Editing a minibinder against a Streptomyces envelope stress response protein

The target is an Asp23/Gls24 family envelope stress response protein from Streptomyces, possibly a single domain of it.

Target sequence: MSQYAVLSEDLAAAVRDVPGVAFLTPGITRRLRSALTGSESASPAGLRVSRPAEPGALWRIEVRIVISAEARAVDVARAASAAVTARLTRTHPADTARVTVTVTGIV

Starting binder sequence: SNYERELNKAIQKEILETLRIQKKTLKKLAKKAKDPTKINKVIKLVEELIDYLEAMAKNGNYSSEGFDDIFEFLKIVNMFIASQ

The predicted pose of the binder on its target:
């Protein structure tokens, strides 16, 4: 399993563990195209990770989530962003991240 | 609005019906295939989308968010089925 795929799954797990996250919103068409074409850059549901071309550069991470009705969207989004940033910093301490969290639904 | 919610609910129901038919067709194709690996990957994605939409419906969430992505998904799956 590639270093990128391991990181992507690790970040997705970190988001799932955030209180108030019910599940990650599927990026279903992108994942379907990857499955059909054999693309190497498949991302997990709800996650889009753009690896920088050079070390020390900026990661761009998009997170799309559905939250529980009892949770406040702002609080969950901030926690998800913090969780992703913390995990990336632990594995790639010389890199920085721009994390965008979108709440797409409430359950 | 209530009208928009009812429209989205009807559209989501049609999407679910289509996905269920696609899943059934894909499972039949997987049984006939010499190497069903790719077909099984497509089935898993169809099942994932069904589970997502059923969860949204169970909680009364009928947003049109993501419908364009889902319509493209349905189209690509139909094309894949036709190519088998």
């Amino acid at each position: 399993m590639s270093q990128y795929a391991v990181l992507s799954e690790d970040l997705a797990a970190a988001v799932r563990d955030v209180p108030g996250v019910a599940f990650l919103t599927p990026g279903i068409t992108r994942r379907l195209r990857s499955a059909l074409t054999g693309s190497e850059s498949a991302s997990p549901a709800g996650l889009r990770v753009s690896r920088p071309a050079e070390p020390g550069a900026l990661w761009r991470i998009e997170v799309r989530i559905v939250i529980s009705a009892e949770a406040r969207a702002v609080d969950v989004a901030r926690a998800a962003s913090a969780a992703v940033t913390a995990r990336l910093t632990r594995t790639h301490p010389a890199d920085t991240a721009r994390v965008t969290v979108t709440v797409t639904g409430i359950v | 609005s209530n009208y928009e919610r009812e429209l989205n609910k009807a559209i989501q129901k049609e999407i679910l019906e289509t996905l269920r038919i696609q899943k059934k067709t894909l499972k039949k194709l997987a049984k006939k295939a010499k190497d069903p690996t790719k077909i099984n990957k497509v089935i898993k994605l169809v099942e994932e989308l069904i589970d997502y939409l059923e969860a949204m419906a169970k909680n009364g969430n009928y947003s049109s968010e993501g419908f364009d992505d889902i319509f493209e998904f349905l189209k690509i799956v139909n094309m894949f089925i036709a190519s088998q």

All structures here are computed rather than measured, as is every outcome, which comes from comparing one predicted interface with another.

The first step makes Y52I/I70M in the starting binder, which serves as the template until a variant improves on it. Y52, in the binder's second helix, lies against target F23, T25 and P26, while I70 in the third helix has no lasting target contact. Predicted binding is weaker, and the edits are dropped. The variant cannot be placed reliably, but isoleucine may be too small to cover the patch under the tyrosine ring.

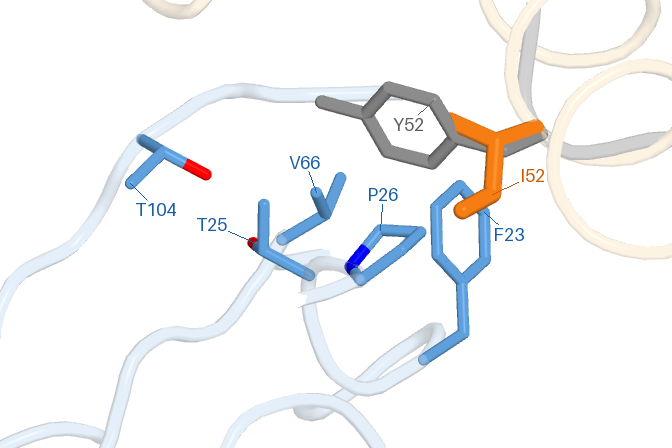
Y52I near target F23, T25 and P26, with the variant laid onto the template's pose, the old side chain gray, the new one orange and target residues blue. In every panel, a dashed line is a polar contact in that particular model; the text goes by what most predictions agree on, which may be fewer bonds.

Next, E65A/F73W alters the third helix. Binder E65 forms a salt bridge with target R64, and F73 rests on target I28 and L32 while its backbone hydrogen bonds to T29. The pair makes predicted binding much weaker and leaves the binder's position uncertain. The lost charge pair, the bulkier ring or both could be responsible.

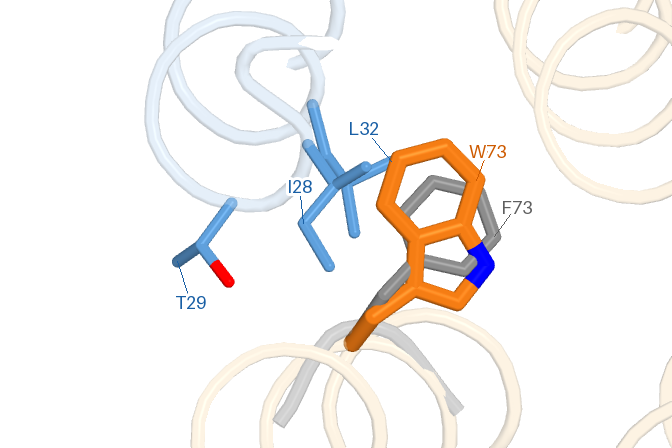
F73W beside target I28, T29 and L32.

E72F/F80P changes the same helix, where E72 touches target T29 and pairs with R33, and F80 covers target L36. Predicted binding falls sharply, with no dependable arrangement of the complex. Proline removes an aromatic contact and may distort the helix end, while phenylalanine cannot form the salt bridge. This step does not separate those effects.

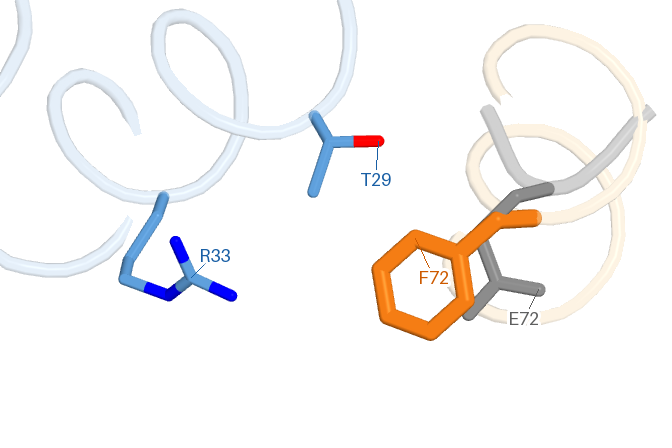
E72F with target T29 and R33.

N61Y edits the loop between the second and third helices, where asparagine hydrogen bonds to the backbone of target I106. Predicted binding is essentially unchanged, so the template keeps N61. The tyrosine bonds instead to the backbone of target T104 and lies along G105, I106 and V107, apparently an even trade.

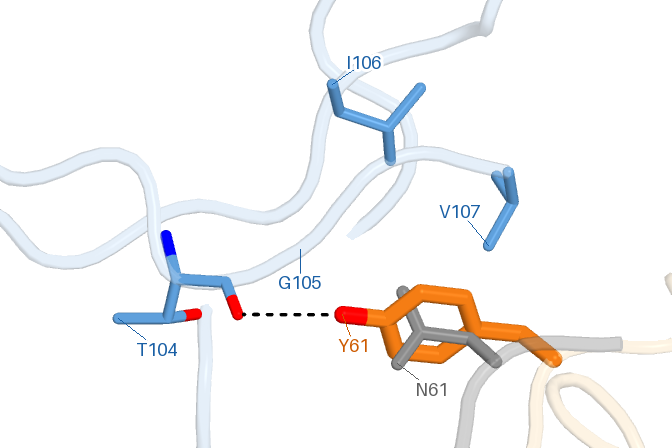
N61Y alongside target T104, G105, I106 and V107.

L49Y/F73L replaces two binder residues that meet target I28, with F73 also reaching L32 and T29. The result is much weaker predicted binding. No trustworthy pose emerges, though a larger, more polar tyrosine could crowd this hydrophobic site, and leucine may fill the phenylalanine's space poorly.

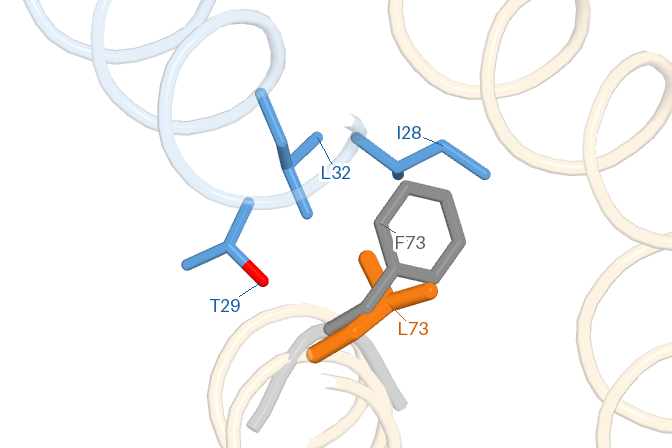
F73L near target I28, T29 and L32.

In L45D, the old leucine projects from the second helix onto target I28, R31 and L32. This edit alone greatly weakens predicted binding, and the binder has no clear placement. Aspartate might seem a partner for R31, but it probably loses more by removing hydrophobic surface and burying a charge beside I28 and L32. It is also a poor helix former.

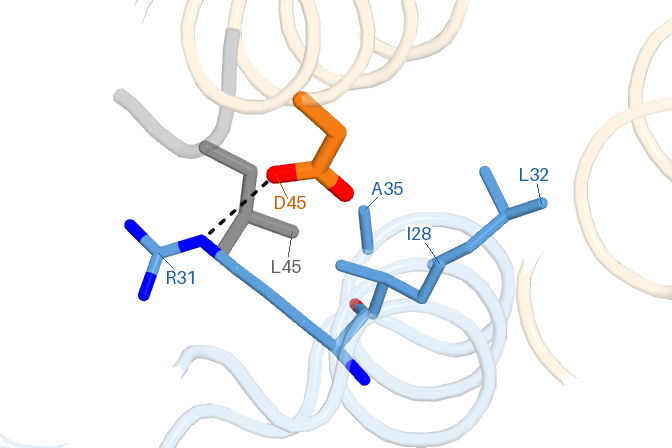
L45D among target I28, R31, L32 and A35.

N8H/Y62L changes a residue in the first helix and another in the loop, neither in steady contact with the target. Predicted binding becomes much stronger, and this variant is the new template. H8 still has no stable contact, and L62 only grazes target T104 and G105. Nearby, however, binder N61 now makes a backbone-to-backbone hydrogen bond with target I106, and binder S63 bonds to the backbone of target V103. Binder M56 gains target V107 and leaves V66, while Y52 and A55 lose target T25 and F23, respectively. Leucine may let the loop settle against the target strand, although neither edit is tested alone.

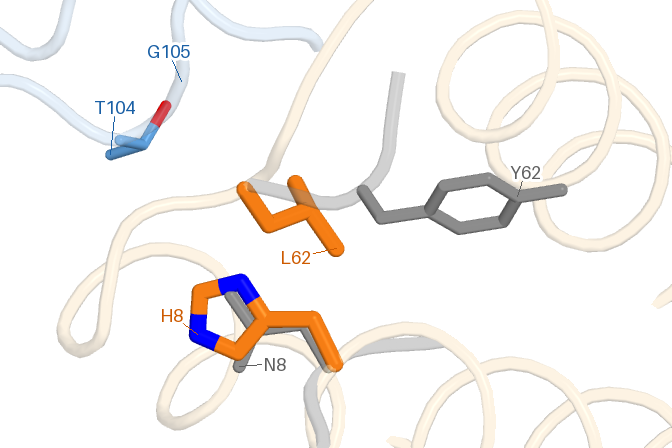
Y62L and N8H with target T104 and G105, the old binder laid onto the new pose.

D69E lengthens an acidic side chain in the third helix. In this template, D69 forms a salt bridge with target R64 and a backbone hydrogen bond to T29. Binding is predicted to be weaker, so D69 stays. Glutamate retains both interactions and adds packing and a hydrogen bond to target I28, but binder Y52 loses target P26. Accommodating the longer chain may shift the binder at a cost that the extra contacts do not repay.

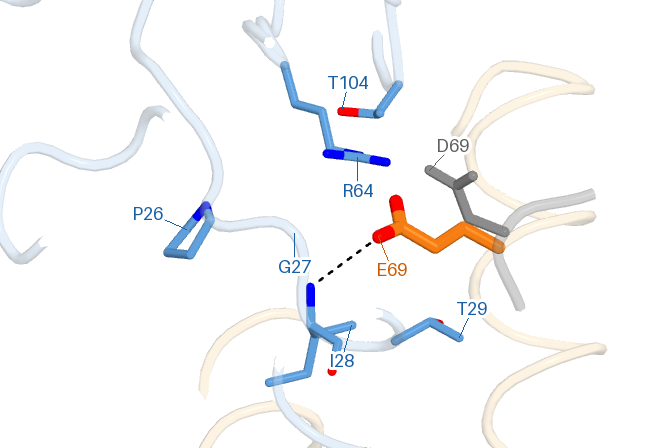
D69E with target residues including P26, I28, T29 and R64.

N61Y is now tried in the altered loop, where N61 pairs its backbone with that of target I106. Predicted binding is stronger, and Y61 joins H8 and L62 in the template. Tyrosine preserves the backbone bond and also packs against I106. The same edit made no difference earlier, which suggests that its value depends on how the loop is seated.

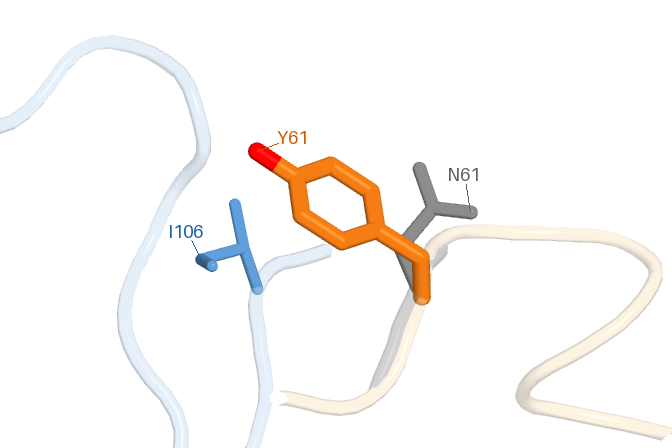
N61Y beside target I106.

K38V/E72A removes two charges. K38, in the second helix, touches target L36 and hydrogen bonds to its backbone, while E72 contacts target T29 and R33. There is no appreciable change in predicted binding, and the template stands. Valine only brushes target A35 and L36, and alanine scarcely reaches T29 and R33. The original polar interactions probably contribute little, as is common where water competes for them.

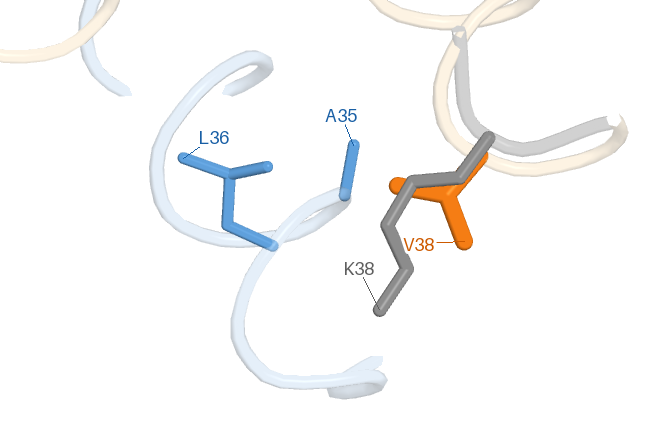
K38V near target A35 and L36.

E48D/F73M shortens the second-helix glutamate that pairs with target R31 and replaces the ring lying on target I28 and L32. Weaker predicted binding follows. Both new residues keep those partners, but binder E72 loses its packing on target T29, and binder V77 loses target L32. A shorter salt bridge partner or a more flexible methionine may loosen the surrounding fit.

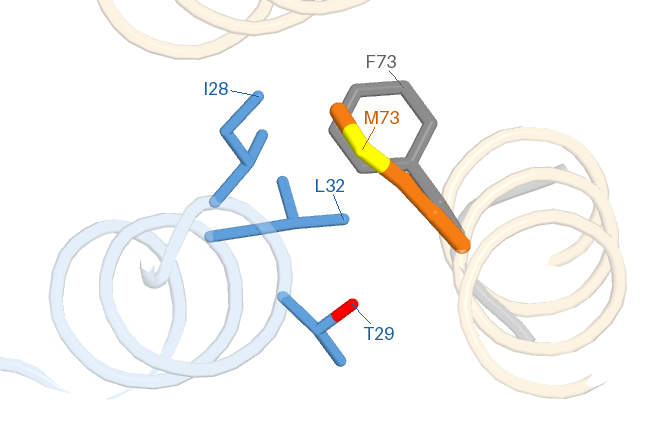
F73M with target I28, T29 and L32.

K38E/K41S replaces two second-helix lysines, the first bonded to target L36 and the second just reaching A35. Predicted binding holds level, and neither edit is kept. E38 still leans on L36 without the hydrogen bond, and S41 has no consistent contact. Tolerance of a reversed charge suggests that this edge of the interface does not need lysine.

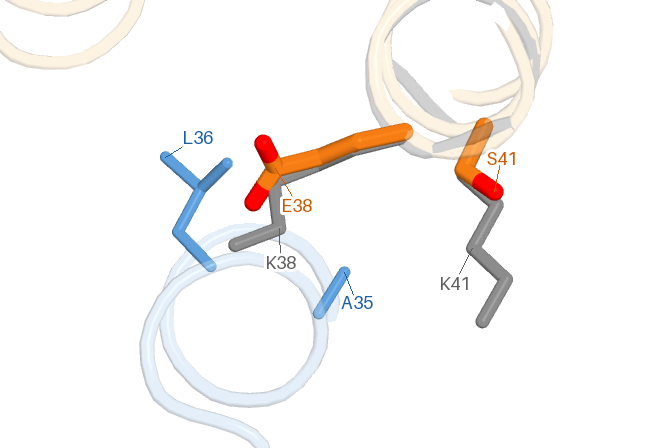
K38E and K41S near target A35 and L36.

F73I/I76V trims two hydrophobic residues in the third helix, F73 on target I28 and L32, and I76 on target L32 and R33. The variant roughly matches the template in predicted binding and is set aside. I73 meets I28 and T29, and V76 keeps L32. Several neighboring contacts lapse, including binder L45 with target I28, while binder K41 gains target A35. An aromatic ring at position 73 thus appears dispensable in this setting.

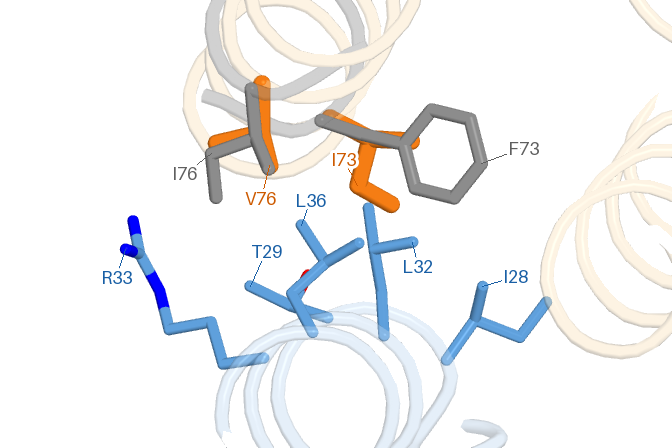
F73I and I76V facing target I28, T29, L32, R33 and L36.

A57S adds a hydroxyl to a second-helix residue with no regular target contact. Predicted binding stays about the same, and alanine is retained. Serine does not engage the target either, which probably explains the indifference, although binder K41 again picks up target A35.

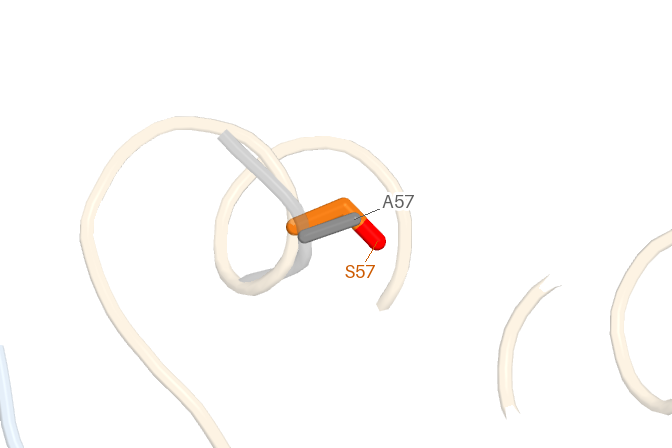
A57S, with no target residue close enough to be drawn.

G66V puts a branched side chain on a third-helix glycine that lightly touches target T104. Predicted binding is far weaker. The valine packs against T104, but binder S63 loses its bond to target V103, Y61 its packing on target I106, and L49 its contact with target I28. New contacts from binder K41, Y52 and A55 do not compensate. Valine probably acts as a wedge where glycine lets the loop approach the strand closely.

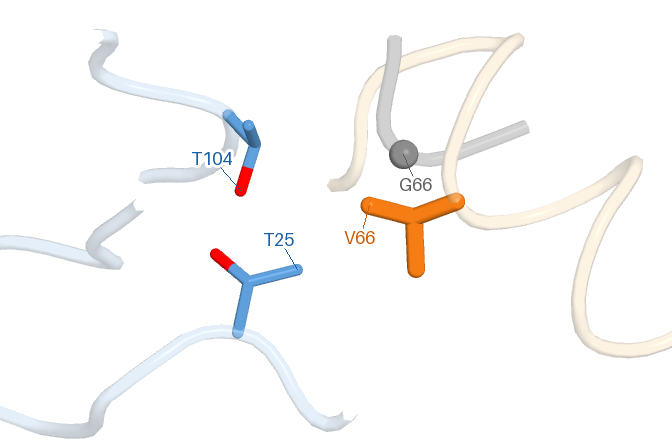
G66V beside target T25 and T104.

Y61K/E72L exchanges the loop tyrosine on target I106 and the glutamate that meets target T29 and R33. Together they weaken predicted binding. K61 keeps both the backbone bond and packing with I106, while L72 touches T29 without a salt bridge. Since that bridge was expendable in K38V/E72A, the likelier cause is that flexible lysine covers I106 less well than a ring does.

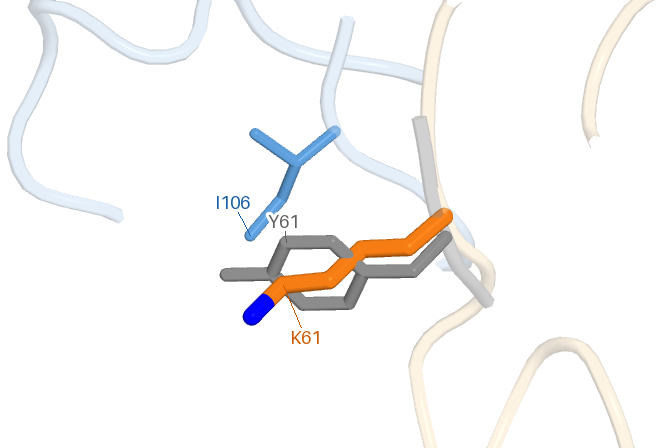
Y61K next to target I106.

L49G/E72P removes the leucine side chain touching target I28 and puts proline at the position facing target T29 and R33. Predicted binding is little changed, and the template remains. Both new residues barely reach those partners, and binder L45 and V77 lose target I28 and L32, respectively. Meanwhile, binder Y52 gains target T25 and a hydrogen bond to T104, and M56 gains target V66. These may offset the losses, but the contacts do not explain why two residues that usually destabilize helices are tolerated.

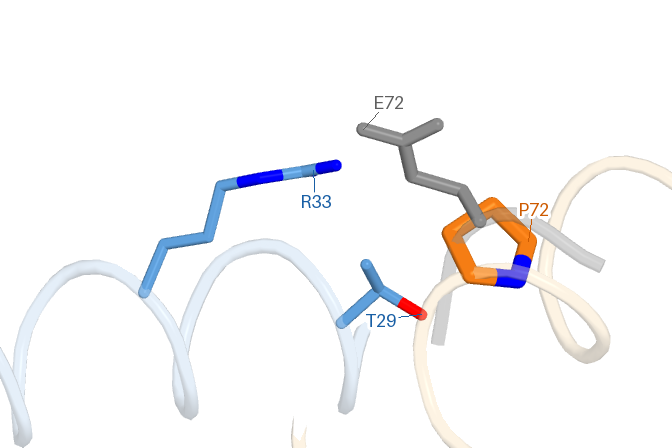
E72P near target T29 and R33.

K38I/I76S changes the lysine on target L36 and the isoleucine on target L32 and R33. Predicted binding is neither clearly stronger nor weaker, so the edits are not adopted. I38 skims target A35 and L36, and S76 skims L32 and L36. Accepting a small polar residue suggests that position 76 plays a secondary part.

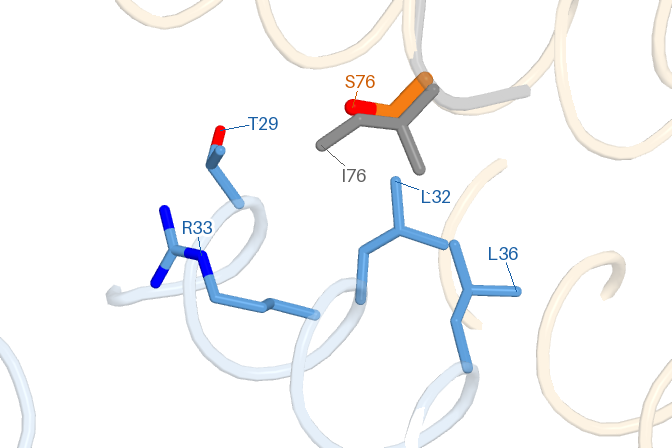
I76S with target T29, L32, R33 and L36.

M56H/I76V alters the second-helix methionine lying on target G105 and V107, along with the isoleucine on target L32 and R33. A large drop in predicted binding results. H56 touches target F23 and V107 but not G105, and V76 keeps only L32. Binder Y52 and D69 gain contacts, yet the Y61 packing on target I106, the S63 bond to V103 and the E65 contact with T102 disappear. Because I76V was tolerated alongside F73I, histidine is the likelier cause, its rigid polar ring perhaps unseating the loop.

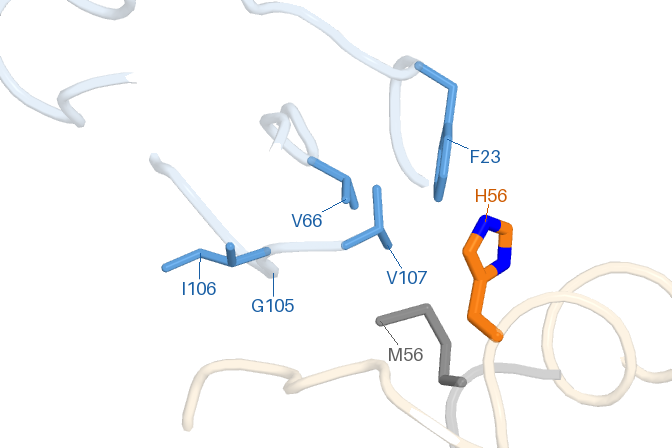
M56H among target F23, V66, G105, I106 and V107.

The best design overall carries N8H/N61Y/Y62L. Its interface is confidently modelled, and its predicted binding is much stronger than that of the starting binder.

Final binder sequence: SNYERELHKAIQKEILETLRIQKKTLKKLAKKAKDPTKINKVIKLVEELIDYLEAMAKNGYLSSEGFDDIFEFLKIVNMFIASQ

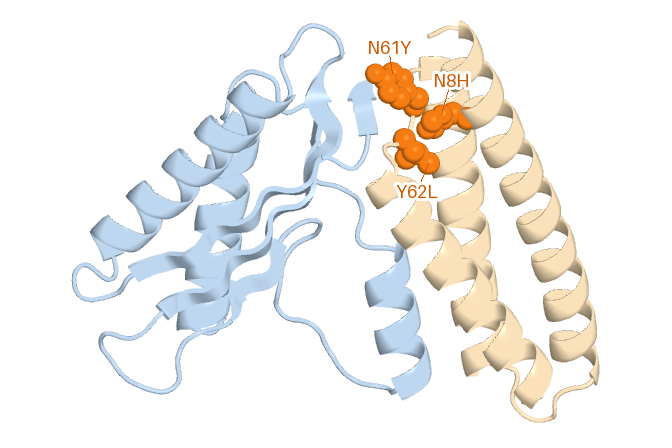
The whole final complex, with the target pale blue, the binder pale orange and side chains that differ from the start as orange spheres.

The predictions favor a binder that engages two parts of this target. At the target helix bearing I28 and L32, they favor hydrophobic side chains, most clearly binder L45, where aspartate is very costly. Phenylalanine suits position 73 and isoleucine is tolerated, while tryptophan, leucine and methionine appear only in pairs with weaker predicted binding. Nearby, binder Y52 covers target F23 and P26, and binder E48 and D69 pair with target R31 and R64, with aspartate preferred to glutamate at 69.

Along target V103 to V107, the predictions favor a closely seated loop that hydrogen bonds to the target backbone through binder positions 61 and 63. That arrangement goes with tyrosine at 61, leucine at 62 (introduced together with H8), flexible, nonpolar methionine at 56 and glycine at 66. Binder positions 38, 41, 57, 72 and 76 each accept some substitutions with little effect. The changes to avoid are an acidic residue at 45, added bulk at 66 and probably histidine at 56, along with any edit that gains a local contact by loosening the loop's hold on the target strand.